The starting design was a nanobody modelled against an ABM domain-containing protein from unclassified Acidobacteriota. Its three CDRs, helped by the framework, lay across a helical stretch of the target and the loop and strand that follow it.

Target sequence: MFVRKVTTLLKPNSISKFSRLMEQEVIPMLRKQDGFQDELTFFDPSEDGVTGISLWDKASNAEIYSRETYPAVLEKLAVLIEGTPKVDTYETLNSTFHKSATTLAAVA

Starting nanobody: QVQLVESGGGLVQPRGSLRLSCAASGFTSSIKVMSWYRQAPGKEREMVSTIFFLSGIKNYSDSVKGRFTISRDNAKNTVYLHMNSLKPEDTAVYYCNALTPSSQPWGQGTQVTVSS

Numbering is sequential along each chain, with no antibody scheme, and residues belong to the binder unless assigned to the target. Lys32 and Val33 of CDR1 and much of CDR2 covered the target's helix from Pro71 to Val79. Ser35 and Tyr37 hydrogen bonded to Thr84 in the target's loop, while Gln104 of CDR3 reached the backbone leading into its strand. Every structure here, and every verdict on whether an edit helped, hurt or maintained binding, was computed rather than measured.

The first mutant, S35L, ranked far worse than the starting design. Ser35 in CDR1 had hydrogen bonded to target Thr84, and with leucine there the nanobody could not be placed reliably. A bulkier side chain without a hydroxyl probably fitted poorly so close to the loop.

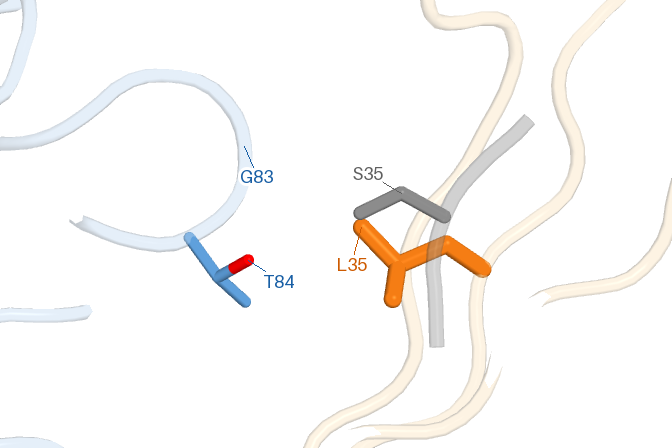
S35L beside target Gly83 and Thr84, with the old side chain in gray, the new one in orange and target residues in blue. Dashes in these pictures mark polar contacts in a single prediction; the discussion ignores those that don't recur across predictions.

S55N with Q104N ranked better, and this mutant became the current lead. In CDR2, Ser55 had hydrogen bonded to target Glu75, whereas Asn55 rested against that residue and bonded to its backbone. Asn104 kept glutamine's hydrogen bonds to the backbone of target Pro85 and Val87 and added packing against target Lys86. Amides pair well with exposed backbone, which may explain the gain, but neither edit could be credited separately.

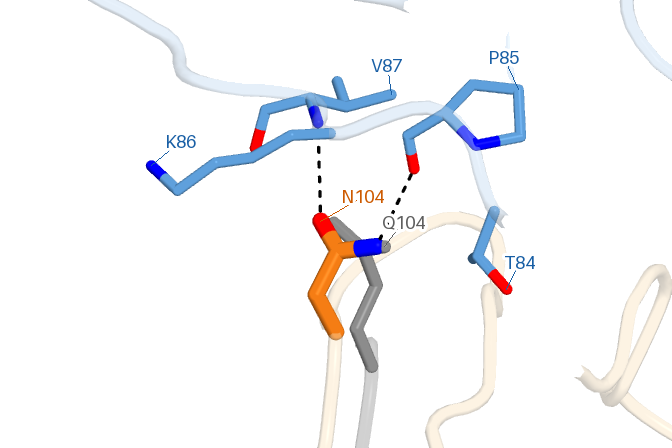
Q104N alongside target Thr84, Pro85, Lys86 and Val87.

Adding L54W and I57P to the current lead gave a mutant that ranked far worse. In CDR2, Leu54 had touched target Pro71 and Ile57 had touched target Ala78, but now no convincing complex emerged. Proline may have distorted the loop, or tryptophan may have crowded the helix.

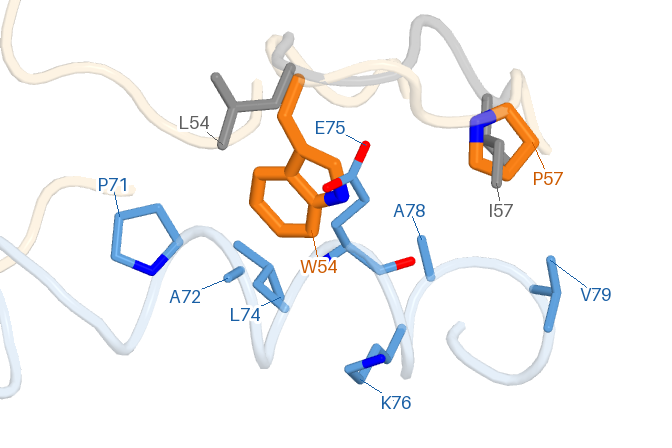
L54W and I57P laid onto the earlier pose, near target Pro71, Glu75 and Ala78.

The CDR2 pair T50I and L54Y also ranked far worse. Thr50 had hydrogen bonded to the backbone of target Gly83, which isoleucine's side chain cannot do, and tyrosine brought a large ring to the position facing target Pro71. The mutant's placement was uncertain, and either edit could have been responsible.

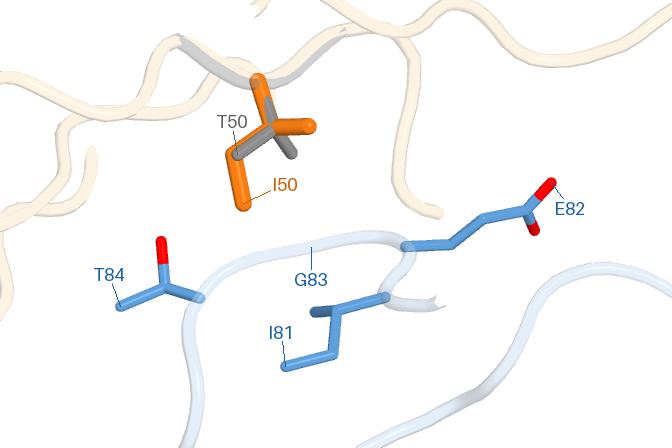
T50I superimposed on the earlier pose, with target Glu82, Gly83 and Thr84.

N97K and L99D, both in CDR3, ranked far worse together. Asn97 had lain against target Thr84, and Leu99 against target Pro85 and Val87. No dependable pose remained, perhaps because burying charges on this largely nonpolar patch was too costly.

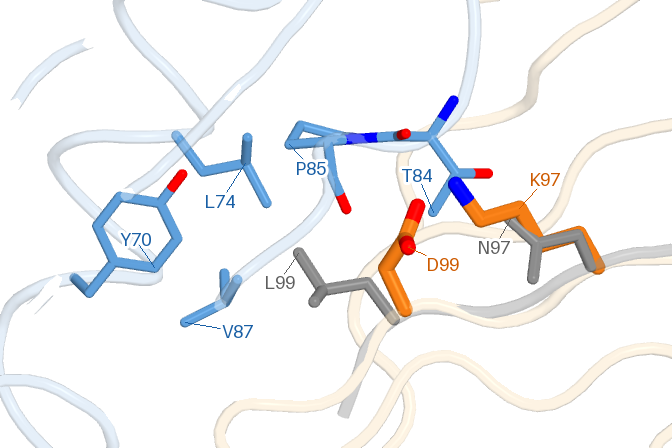
N97K and L99D laid onto the earlier pose, near target Thr84, Pro85 and Val87.

With F52L in CDR2 and A98G in CDR3, the design ranked far worse. Phe52 had spanned a hydrophobic patch of target Leu74, Ala78 and Ile81, while Ala98 only grazed target Thr84. The mutant's contacts could not be trusted. Leucine may have underfilled the patch, or glycine may have loosened CDR3.

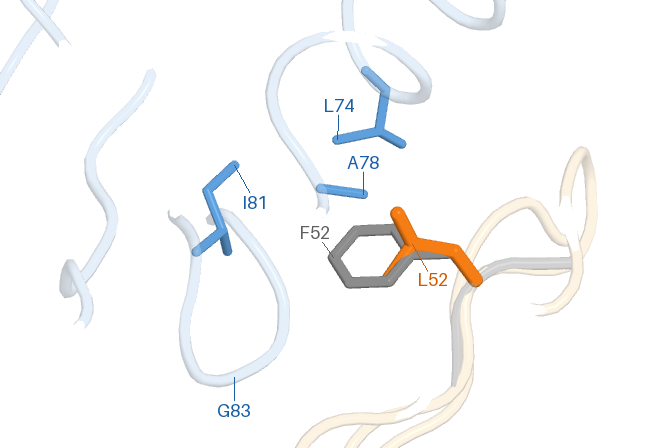
F52L superimposed on the earlier pose, with target Leu74, Ala78, Ile81 and Gly83.

The mutant carrying S35G and N97S ranked far worse. Ser35 had packed against target Gly83 and bonded to both the side chain and backbone of target Thr84, which Asn97 also touched. Trimming both left no clear docking, plausibly because the target's loop lost its support.

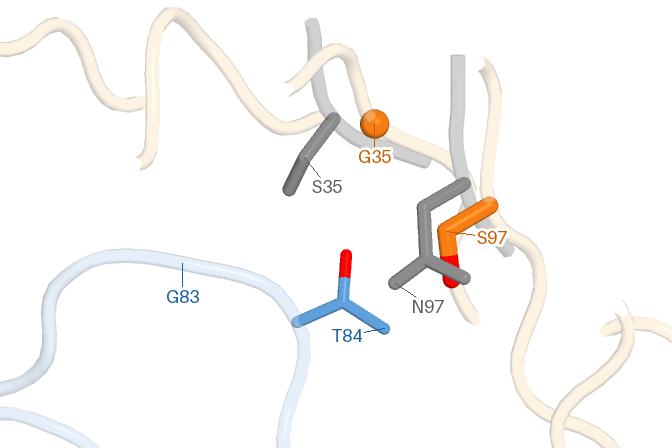
S35G and N97S next to target Gly83 and Thr84.

On its own, N104V ranked far worse. Asparagine's hydrogen bonds to the backbone of target Pro85 and Val87 disappeared, and valine hardly reached the target. Leu99 lost its packing on those same residues. This suggested that a polar group at position 104 held this part of CDR3 against the strand.

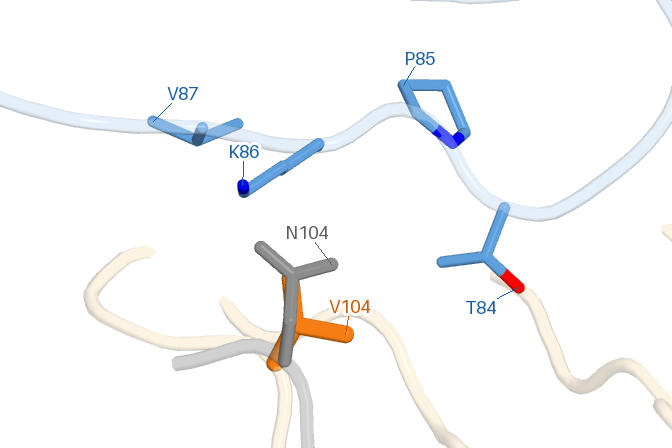
N104V with target Thr84 through Val87.

Combining V33A with I57L ranked far worse. Val33 had nestled among target Leu74, Thr84 and Pro85, and Ile57 had met target Ala78. Both replacements were still hydrophobic, yet no reliable complex was predicted, so size and shape probably mattered at one or both sites.

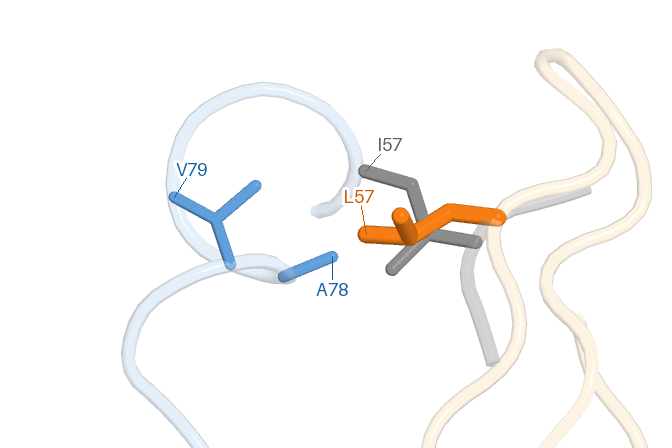
I57L beside target Ala78 and Val79.

Next came T50S and L54S, which ranked far worse. Serine retained a hydroxyl at position 50, by target Gly83, but lacked threonine's methyl group. At position 54 it removed most of the side chain that had met target Pro71. Lost packing was a possible cause, though the pose was too uncertain to tell.

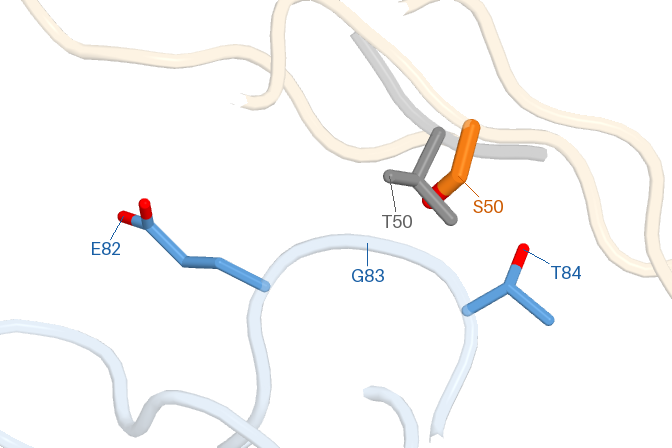
T50S near target Glu82, Gly83 and Thr84.

The single edit S35N ranked far worse. Asparagine can form hydrogen bonds, but no credible arrangement replaced serine's bonds to target Thr84. Taken with the leucine mutant, this implied that position 35 had little spare room even for a polar group.

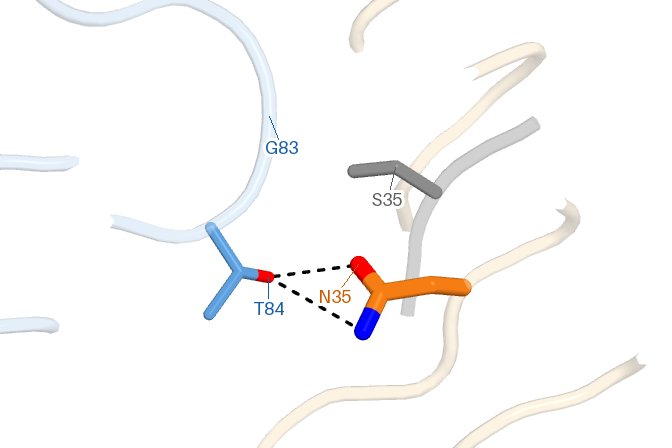
S35N beside target Gly83 and Thr84.

N104I likewise ranked far worse. Isoleucine still touched target Lys86, but the backbone hydrogen bonds to target Pro85 and Val87 were gone, as was Leu99's packing there. As with valine, a new bond from Asn97 to target Thr84 apparently could not make up for the missing amide.

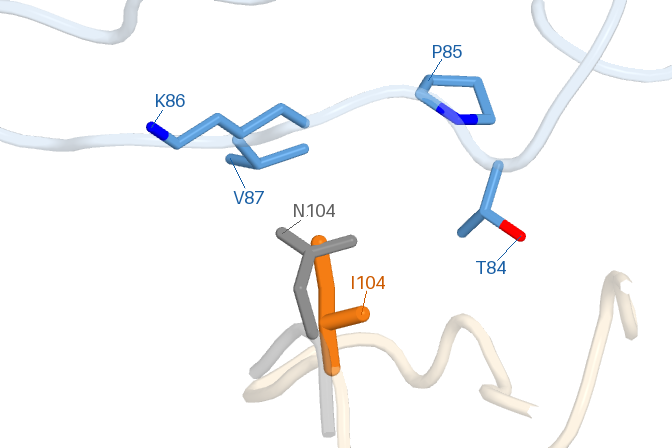
N104I alongside target Thr84 through Val87.

K32Y in CDR1 ranked better and joined S55N and Q104N in the current lead. Lys32 had touched only target Pro71. Tyr32 packed against target Tyr70, Pro71 and Leu74 and hydrogen bonded to the backbone of target Ser66 and Arg67. Tyrosine probably suited this site because its ring could cover the helix's nonpolar face while its hydroxyl reached polar backbone atoms.

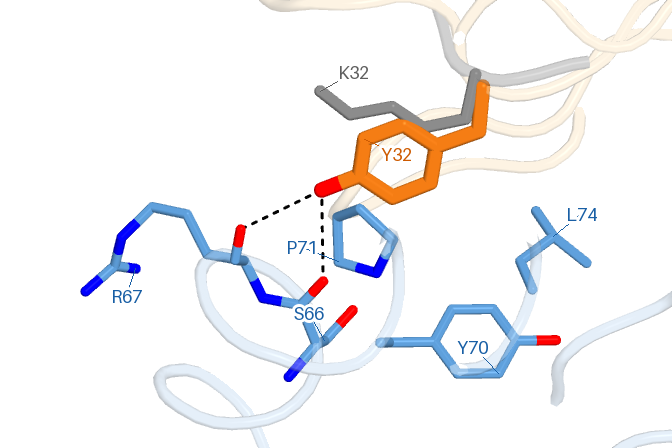
K32Y among target Ser66, Arg67, Tyr70, Pro71 and Leu74.

Against this new lead, L99Y ranked worse. Tyr99 kept leucine's contacts with target Pro85 and Val87, reached target Tyr70 and Leu74, and hydrogen bonded to target Arg4. However, Tyr32 lost its contacts with target Ser66, Tyr70 and Leu74. The two rings seemed to compete for one surface, which shows why an edit's gains must be weighed against its neighbors' losses.

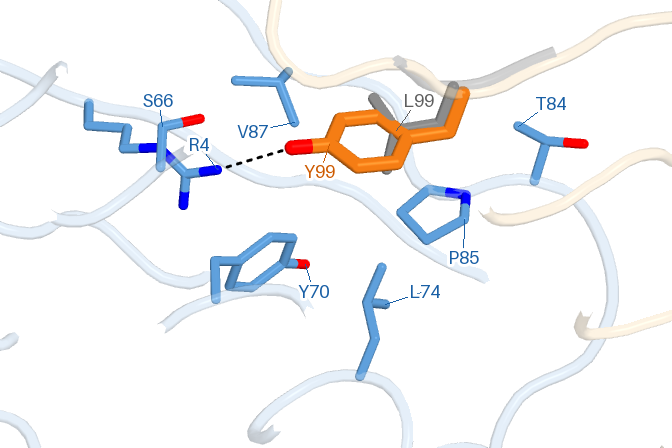
L99Y with target residues including Arg4, Tyr70, Leu74, Pro85 and Val87.

L54R with P101L ranked about the same as the current lead and was not kept. Arg54 preserved the contact with target Pro71, touched target Ala72 and formed a salt bridge with target Glu75. In CDR3, Leu101 packed against target Ser66 and Arg67 but lacked the bond that Pro101's backbone had made to the former. The effects may have cancelled, or both may have been small.

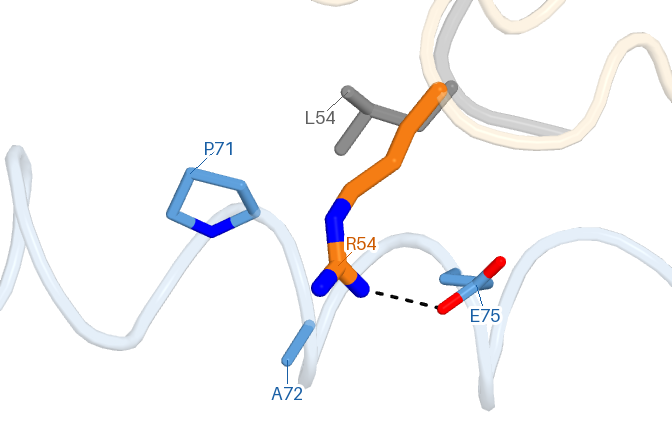
L54R beside target Pro71, Ala72 and Glu75.

The V33M mutant ranked far worse. Methionine touched target Leu74, Thr84 and Pro85 just as valine had, so its own contacts did not explain the drop. Nearby, the backbones of Ser35 and Asn97 lost their hydrogen bonds to target Thr84, suggesting that the longer side chain nudged the loop out of position.

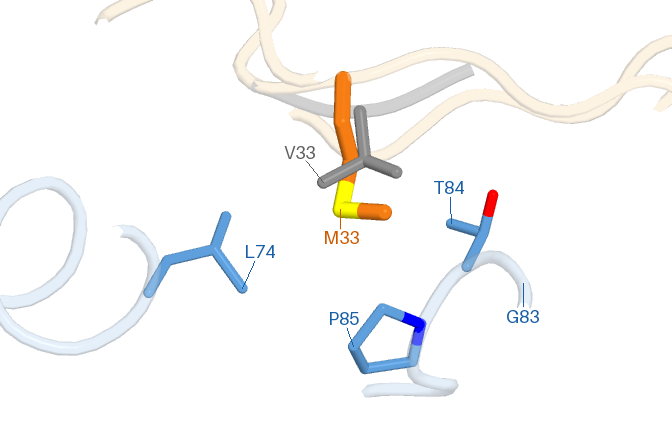
V33M among target Leu74, Gly83, Thr84 and Pro85.

With T50A alone, the design ranked worse. Alanine still lay against target Gly83 but had no hydroxyl for its backbone, and Ser35's backbone bond to target Thr84 also went. Threonine probably helped align the loop through both hydrogen bonding and packing.

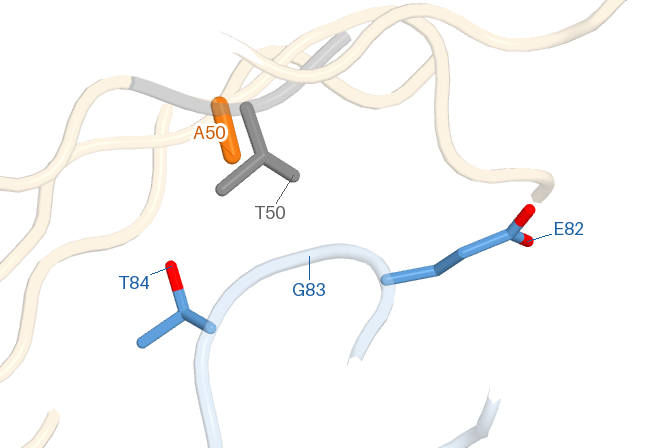
T50A next to target Glu82, Gly83 and Thr84.

V33A, now by itself, ranked worse. Alanine gave up valine's packing and merely brushed target Thr84, while Ser35 and Thr50 each lost hydrogen bonding to the target's loop. Since both shrinking and lengthening this side chain had hurt, valine appeared to match the available space.

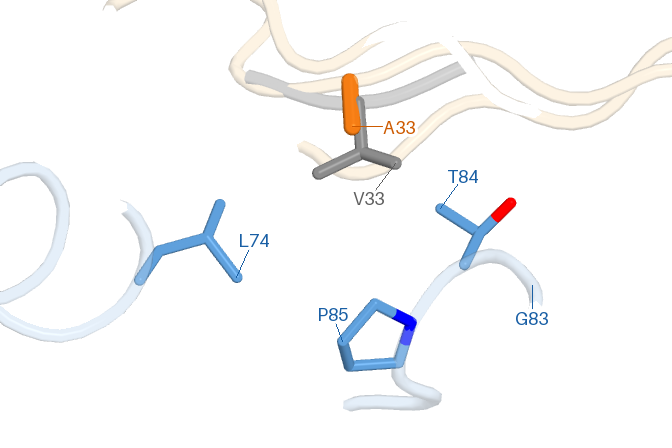
V33A with target Leu74, Gly83, Thr84 and Pro85.

M34V together with N104Q ranked worse. Position 34 in CDR1 scarcely met the target with either side chain. Gln104 kept the backbone bonds to target Pro85 and Val87, but Tyr32 lost its packing on target Tyr70 and Leu74. The longer amide may have shifted the fit, or Val34 may have altered CDR1 from within.

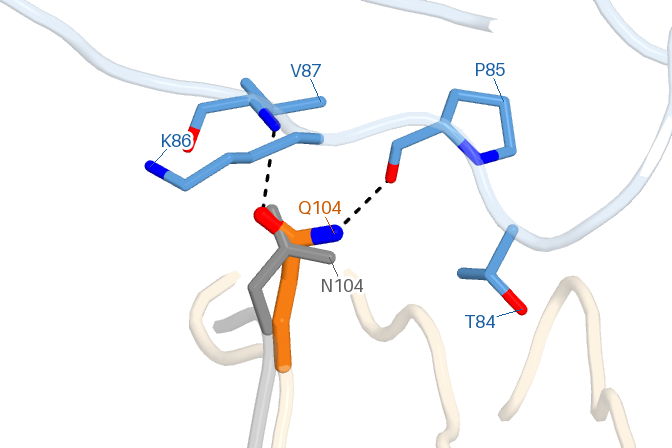
N104Q alongside target Thr84, Pro85, Lys86 and Val87.

The best design overall carried K32Y, S55N and Q104N. It ranked far better than the start, and its interface was predicted with confidence.

Final nanobody: QVQLVESGGGLVQPRGSLRLSCAASGFTSSIYVMSWYRQAPGKEREMVSTIFFLNGIKNYSDSVKGRFTISRDNAKNTVYLHMNSLKPEDTAVYYCNALTPSSNPWGQGTQVTVSS

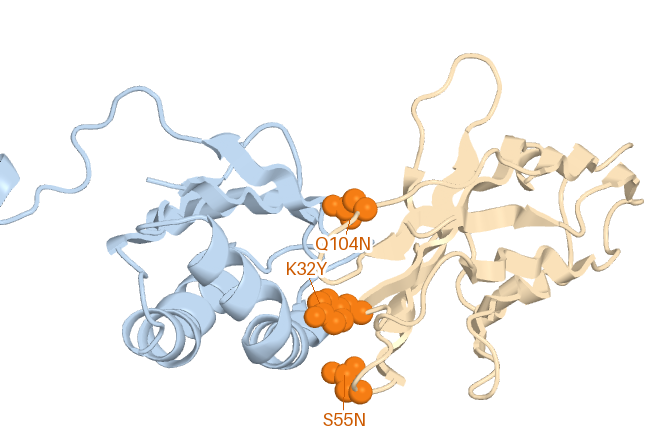
The whole final complex, with the target in pale blue, the binder in pale orange and the side chains from K32Y, S55N and Q104N as orange spheres.

Taken together, the predictions favored a binder that covered the target's helix with aromatic rings and met its loop and strand with compact hydrogen-bonding groups. On the helix, that meant tyrosine at 32 and probably phenylalanine at 52, with asparagine at 55 a plausible partner for target Glu75. Around target Gly83 and Thr84, it meant valine at 33, serine at 35 and threonine at 50. Along the strand, it meant leucine at 99 and an amide at 104, possibly best as asparagine. The predictions argued against resizing 33, enlarging 35, removing the hydroxyl at 50, crowding Tyr32 with a ring at 99, or making 104 hydrophobic. Charges at 97 and 99 were also disfavored, though they were tested only together.